A nanobody against a bacterial four-helix bundle protein

The surface that this nanobody covers on its target, a bacterial four-helix bundle protein, is part loop and part helix. It takes in the segment leading into the first helix, a short loop with its flanking helix ends, and a stretch near the C terminus, mixing nonpolar side chains with charges and exposed backbone.

The target sequence is: MTNPDKPFNLELRTLQFSKNTINLCKKLIRDRINFKLIEQLISAATSVGANYREANEALSKKDFLYRMKITRKECKESSYWFELIEEANPANKQEINPLLTESQELRNIFTAIIEKTK

The starting nanobody is: QVQLQESGGGLVQPGGSLTLSCAASGYTSSLNVMGWFRQAPGKENEGVAAIRVRSGSATYADSVKGRFTISRDNAKDTVYLRMNSLKPEDTAIYYCASSVFEIIVEGGMDYWGQGTQVTVSS

Co-folded model of the target and the binder:
Amino acid sequence: MTNPDKPFNLELRTLQFSKNTINLCKKLIRDRINFKLIEQLISAATSVGANYREANEALSKKDFLYRMKITRKECKESSYWFELIEEANPANKQEINPLLTESQELRNIFTAIIEKTK
Amino acid sequence: QVQLQESGGGLVQPGGSLTLSCAASGYTSSLNVMGWFRQAPGKENEGVAAIRVRSGSATYADSVKGRFTISRDNAKDTVYLRMNSLKPEDTAIYYCASSVFEIIVEGGMDYWGQGTQVTVSS
Repeated sequence: MTNPDKPFNLELRTLQFSKNTINLCKKLIRDRINFKLIEQLISAATSVGANYREANEALSKKDFLYRMKITRKECKESSYWFELIEEANPANKQEINPLLTESQELRNIFTAIIEKTK
Repeated sequence: QVQLQESGGGLVQPGGSLTLSCAASGYTSSLNVMGWFRQAPGKENEGVAAIRVRSGSATYADSVKGRFTISRDNAKDTVYLRMNSLKPEDTAIYYCASSVFEIIVEGGMDYWGQGTQVTVSS
């Protein structure tokens, strides 16, 4: 199962994060509270990968850091919306918690990249 | 570990052409990006071009767009920088670099070659 020759692929990881978030949201009860929370969560979570991909088009340090800080912001917002989704959907805690954790890990990874690149 | 070896540098007249090569060896399956940076004496290092290993898509500095082409030989773990319409301001040491991430700025590069000199003068 382990492929030691496979590159670490953060674009793929952020894509998978978006896909997993979408799939989680499809399982949640369809009420007006969840509708509002899901709208916010999907927007933030899918923007992580989109902004990261934009950052990877930059050859200048200034442009890269600008876009990477937005990427990190979207991770922080995703974490916030996951916490609220968890409060509103306690029956789904086991499915939500891994994605909340992933958003925090992604934020930490992007923070490290920002600090390395400064 | 990955090793990068540049070749193809030299002296060329303004308007001339030159192609640089960078051969990667070692654990090259971990690489997501390969690219070229350059440094003229007394100047900061400047990103020139980068190519994404999987998609083949390339990104160029504005100063070289339309004149330089980066390409990759998928079978040989080798990238090329074809430089046309060379100008004196292109004179620099050119460095091959690579990253295990998709990041193409200098600070995101994990491996560096030793550099090859390109001199453009009359």

Residues are numbered sequentially along each chain, without an antibody numbering scheme. All three binding loops, CDR1, CDR2 and CDR3, touch the target in the starting nanobody, which is the first running best. The structures are modeled, and the effects on binding are estimates drawn from them that no experiment has tested.

The first design changes I to F at position 104 in CDR3, where the isoleucine rests against target N56, E57, A58 and L59. When binding is evaluated, the mutation is predicted to hurt it. No reliable bound arrangement emerges, perhaps because the ring is too bulky for this site.

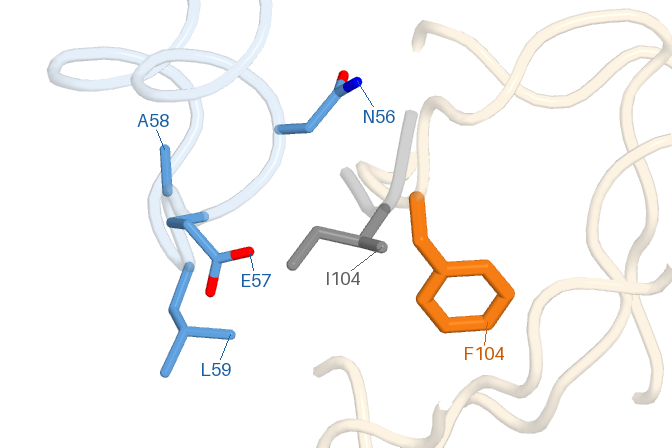
I to F at position 104 is shown with the old side chain gray, the new one orange, and target N56, E57, A58 and L59 blue. Here and below, any dashes link polar atoms that lie close in one sampled model; the text follows the consensus of the predictions, so the two can differ.

The next design combines L to I at position 31, N to Y at position 32 and E to D at position 102. In CDR1, L31 has no steady contact and N32 hydrogen-bonds to the backbone of target F8. In CDR3, E102 lies against target N9, L10, E11 and Y52, hydrogen-bonding to that tyrosine and to the backbone of L10 and E11. Against the running best, this variant loses heavily on predicted affinity. Its placement is uncertain. The shorter aspartate may not reach the glutamate's partners, but no single mutation can be blamed.

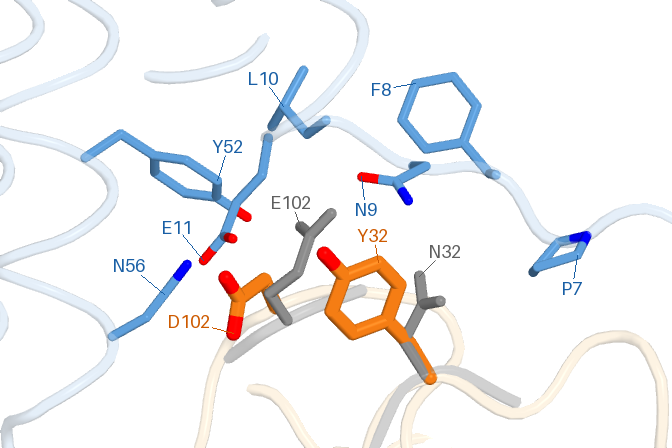
E to D at position 102 and N to Y at position 32 are overlaid on the earlier complex, near target F8, L10, E11 and Y52.

In CDR1, S to L at position 29 replaces a serine that only grazes target P7. Given this mutation, the binder is expected to bind about as before. The leucine finds no lasting partner, and binder Y27 loses its hydrogen bond to the backbone of target D5. The serine stays.

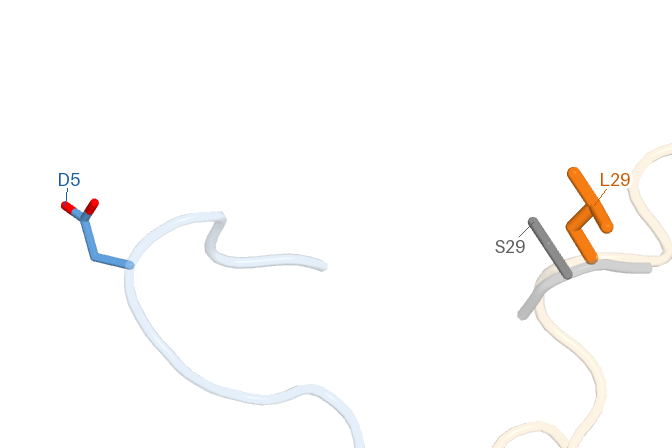
S to L at position 29 is shown with target D5.

E to Q at position 102 neutralizes the glutamate that bonds to target Y52 and the backbone of L10 and E11. On evaluation, the mutation harms predicted binding, and the model cannot place the nanobody with confidence. Glutamine has nearly the same length, so the carboxylate itself probably matters: backbone NH groups at the start of a helix suit a negative charge.

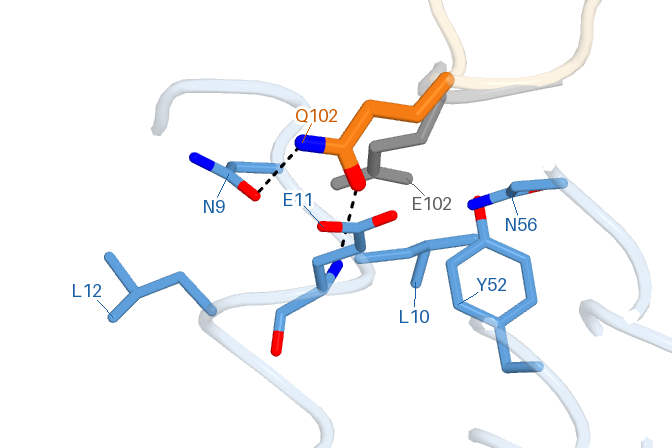
E to Q at position 102 is shown with target N9, L10, E11 and Y52.

Y to L at position 27 removes a CDR1 tyrosine that leans on target P4 and hydrogen-bonds to the backbone of P4 and D5. The variant ties with the running best on predicted affinity and is not kept. Leucine makes no steady contact, while binder V100 gains a backbone-to-backbone hydrogen bond with target F8, which may offset the loss.

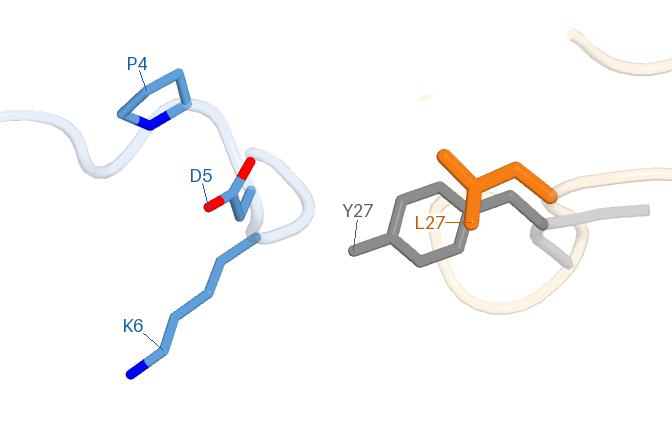
Y to L at position 27 is shown with target P4, D5 and K6.

In CDR3, V to Q at position 105 replaces a valine seated against target L59 and F64. With glutamine, the binder is expected to bind worse. The model offers no dependable complex; a longer, polar side chain plausibly suits these greasy neighbors poorly.

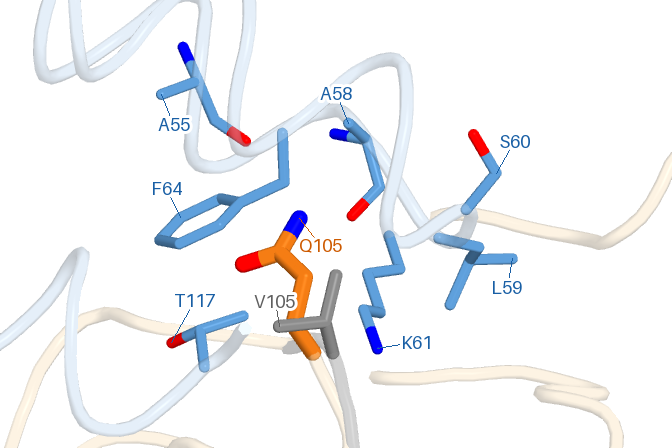
V to Q at position 105 is overlaid on the earlier complex, near target L59, K61 and F64.

Another design joins I to F at position 104, V to T at position 105 and G to D at position 108. The isoleucine covers target N56 through L59, the valine meets target L59 and F64, and the glycine brushes target K116. Evaluated together, the mutations greatly hurt predicted binding and leave the placement unresolved. The loss exceeds that from the phenylalanine alone, suggesting that at least one of the polar substitutions adds harm.

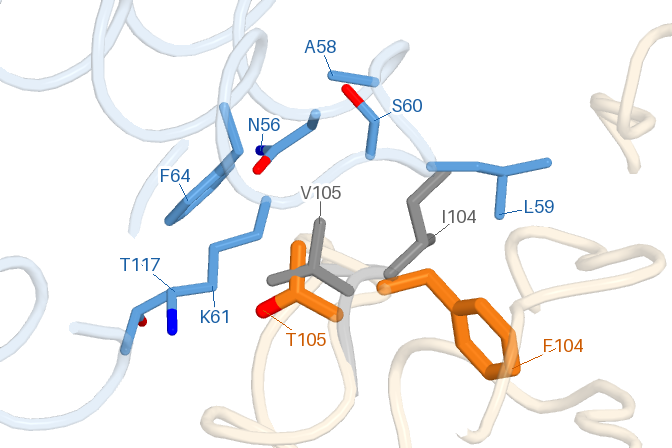
V to T at position 105 and I to F at position 104 are overlaid on the earlier complex, near target N56, L59 and F64.

In CDR2, R to N at position 54 shortens a side chain that lies against target N9. This variant wins on predicted affinity and becomes the running best. The asparagine has no steady contact, but binder N32 now meets target P7, and binder V100 both touches target F8 and hydrogen-bonds with its backbone. Binder I104 loses contact with target E57. Removing the long arginine may let the nanobody settle more closely against the target's N-terminal segment.

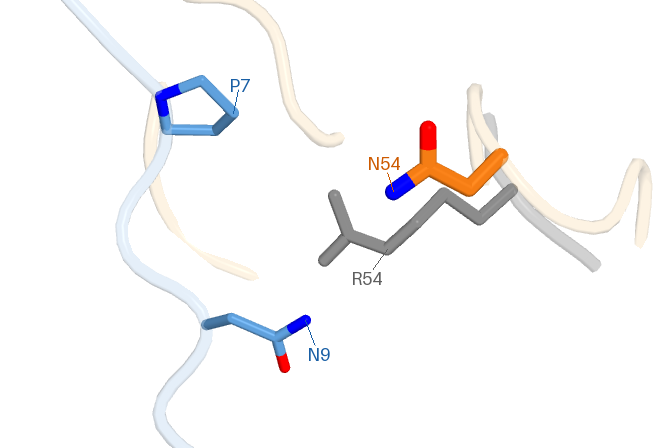
R to N at position 54 is shown with target P7 and N9.

The following design makes N to V at position 32, V to I at position 100 and G to F at position 107. Binder N32 touches target P7, both N32 and V100 bond to the backbone of target F8, and the glycine skims target K116 and T117. So altered, the binder is expected to bind far worse. No trustworthy complex results. Crowding or a lost hydrogen bond could be responsible, but the mutations cannot be separated.

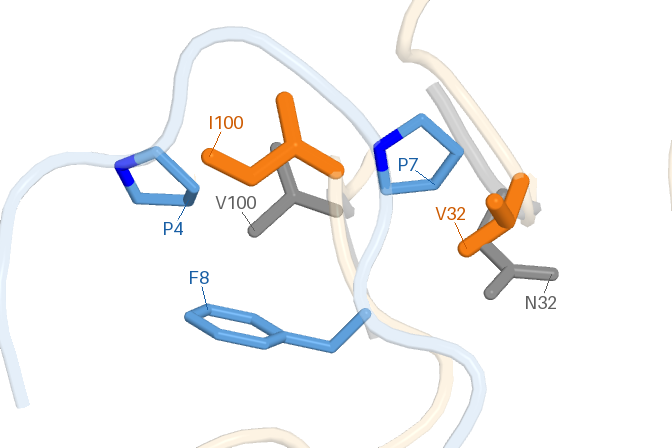
V to I at position 100 and N to V at position 32 are overlaid on the earlier complex, near target P4, P7 and F8.

T to N at position 59 replaces a CDR2 threonine resting on target L59. On evaluation, it neither helps nor hurts predicted binding, and the running best stands. The asparagine hydrogen-bonds to target E57, and binder R52 regains a bond to the backbone of target N56. These polar gains may merely balance the lost nonpolar contact.

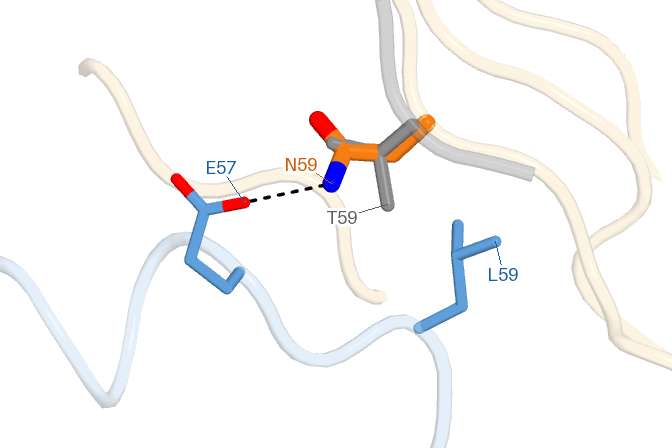
T to N at position 59 is shown with target E57 and L59.

S to D at position 29 alters a serine that now lightly touches target D5, K6 and P7. Against the running best, the variant loses by a wide margin on predicted affinity and has no well-defined placement. Since leucine is tolerated here in the starting nanobody, charge is a likelier cause than size, possibly through repulsion from target D5.

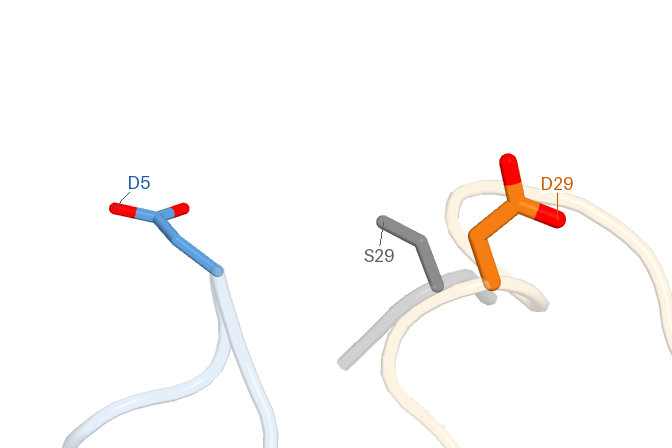
S to D at position 29 is shown with target D5.

T to N at position 59 returns alongside E to A at position 106 and G to S at position 107. The threonine contacts target L59, the glutamate has no steady partner, and the glycine just reaches target K116 and T117. Given all three mutations, the binder is expected to bind better, and this becomes the running best. Binder N59 lies against target E57 and L59, hydrogen-bonding to both the side chain and backbone of E57. Binder S107 fits against target K116 and T117 and bonds to both, using its own backbone for K116, while binder A106 stays unengaged. Binder R52 recovers its bond to the backbone of target N56 but loses a salt bridge to target E11, and binder N32 releases target P7 and F8. Because the asparagine alone ties, the gain probably needs at least one CDR3 mutation; the serine's contacts make it a candidate, though no design isolates it.

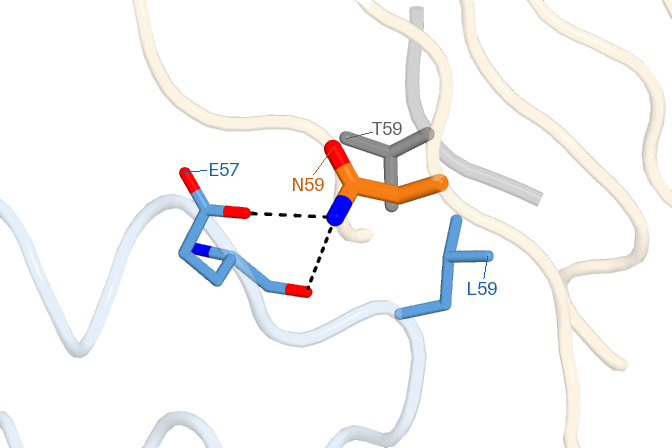
T to N at position 59 is shown beside target E57 and L59.

In CDR3, F to N at position 101 removes a ring that lies against target P7, L10 and I113. Binding is evaluated as essentially unchanged in the model, and the mutation is not kept. The asparagine only brushes target F8, while binder E102 gains contact with target N56. The ring apparently brings little net benefit.

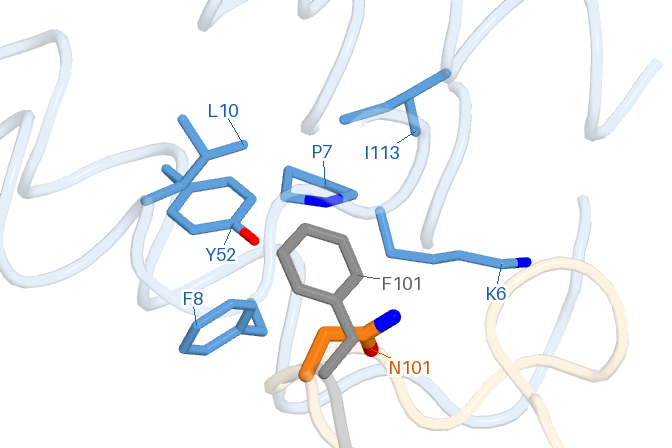
F to N at position 101 is shown with target P7, F8, L10 and I113.

V to F at position 105 enlarges the side chain that meets target L59 and F64. This variant falls far behind the running best on predicted affinity, with no credible bound arrangement. Taken with the glutamine result, this suggests a site that needs compactness as well as nonpolar character.

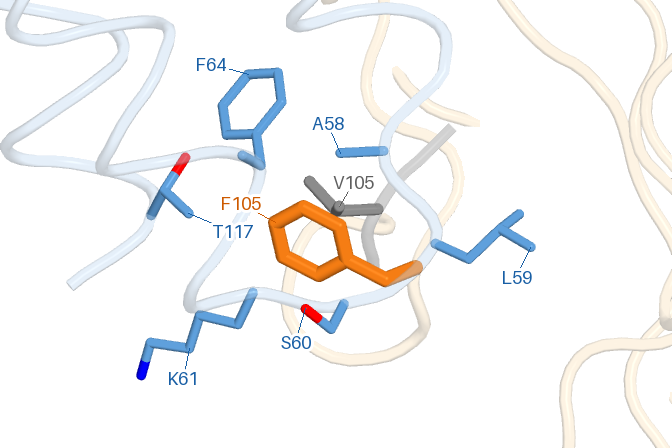
V to F at position 105 is overlaid on the earlier complex, near target L59, F64 and T117.

F to V at position 101 puts a branched side chain where the ring touches target P7, L10 and I113. With valine, the binder is expected to bind far worse. Its placement is too uncertain for contacts to explain the loss. Since phenylalanine and asparagine are both accepted, branching next to the backbone may distort the loop.

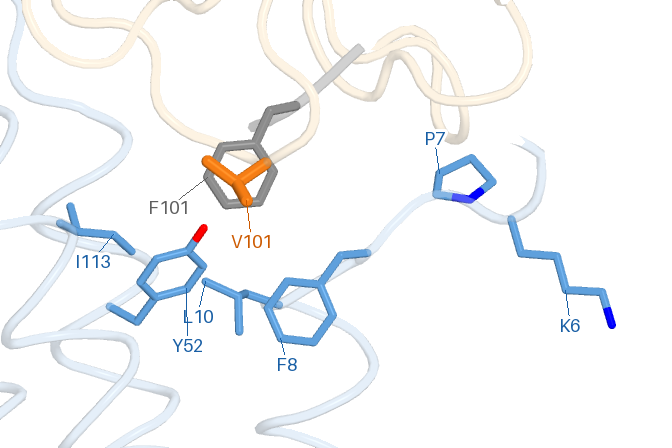
F to V at position 101 is shown with target P7, F8, L10 and I113.

F to G at position 101 deletes the side chain facing target P7, L10 and I113 altogether. On evaluation, the mutation helps predicted binding and is carried forward. Glycine makes only glancing contact with target F8, so contacts do not explain the gain. It may let the loop adopt a shape that asparagine and phenylalanine tolerate and valine resists.

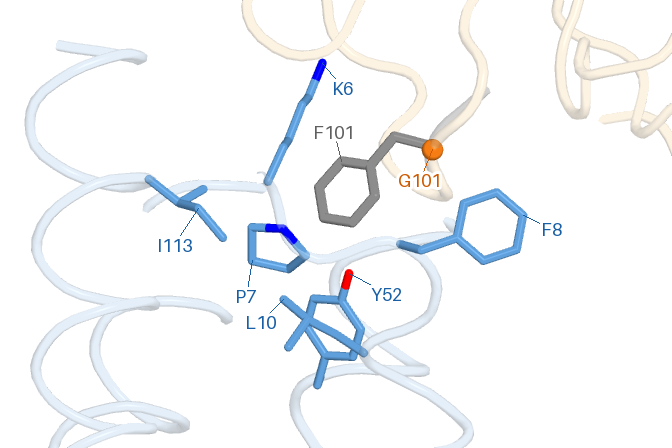
F to G at position 101 is shown with target P7, F8, L10 and I113.

I to V at position 104 trims one carbon from a side chain spanning target N56, A58 and L59. Against the running best, the variant loses on predicted affinity. Valine reaches only target L59, and binder N59 loses its bond to the backbone of target E57. The smaller residue seems to underfill a site that phenylalanine may overfill.

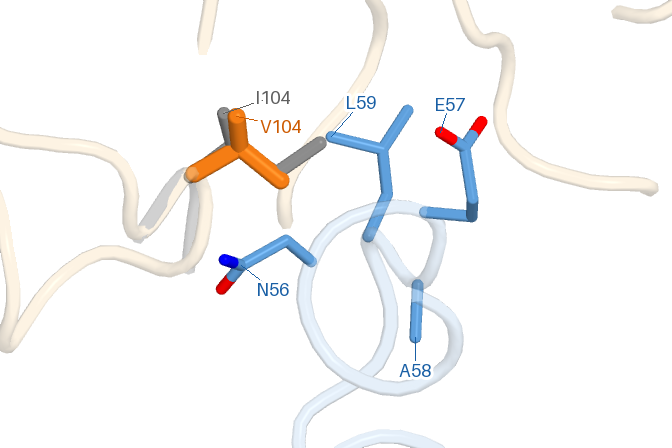
I to V at position 104 is shown with target N56, E57, A58 and L59.

I to N at position 104 substitutes an amide for the hydrocarbon against target N56, A58 and L59. Given asparagine, the binder is expected to bind far worse. The model finds no convincing complex, plausibly because both shape and nonpolar surface are lost.

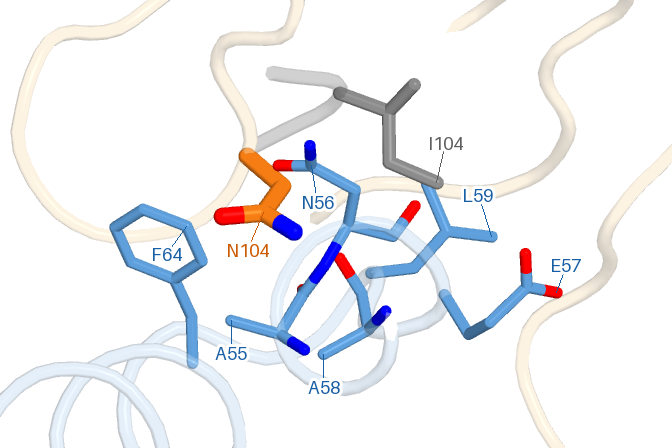
I to N at position 104 is overlaid on the earlier complex, near target N56, A58, L59 and F64.

The best design overall carries R to N at position 54, T to N at position 59, F to G at position 101, E to A at position 106 and G to S at position 107. It is predicted to bind far better than the starting nanobody, and its interface is modeled with confidence.

Its sequence is: QVQLQESGGGLVQPGGSLTLSCAASGYTSSLNVMGWFRQAPGKENEGVAAIRVNSGSANYADSVKGRFTISRDNAKDTVYLRMNSLKPEDTAIYYCASSVGEIIVASGMDYWGQGTQVTVSS

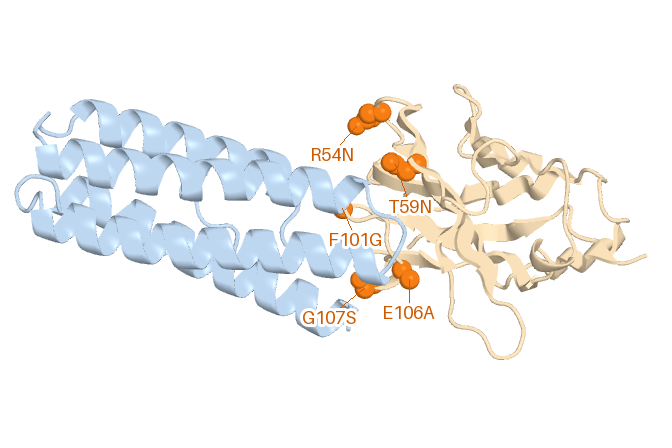
The whole final complex is shown with the target pale blue, the binder pale orange, and side chains that differ from the start as orange spheres.

Against this target, the predictions favor an interface carried mainly by CDR3. Glutamate at position 102 bonds to target Y52 and the backbone of L10 and E11, and is preferred to glutamine despite the like charge of E11 nearby. Three aliphatic residues follow: I103 against target F64 and I113, I104 against target N56, A58 and L59, and V105 against target L59 and F64. Polar contacts surround them, joining binder R52 to the backbone of target N56, binder N59 to target E57, binder S107 to target K116 and T117, and binder D110 to target K6. Binder positions 52, 103 and 110 are never varied, so their roles rest on modeled contacts alone.

The predictions also favor glycine at binder position 101 and asparagine over arginine at 54, although neither makes much contact. They disfavor valine at 101, aspartate at 29, a shorter side chain at 104, and aromatic or polar replacements at 104 and 105.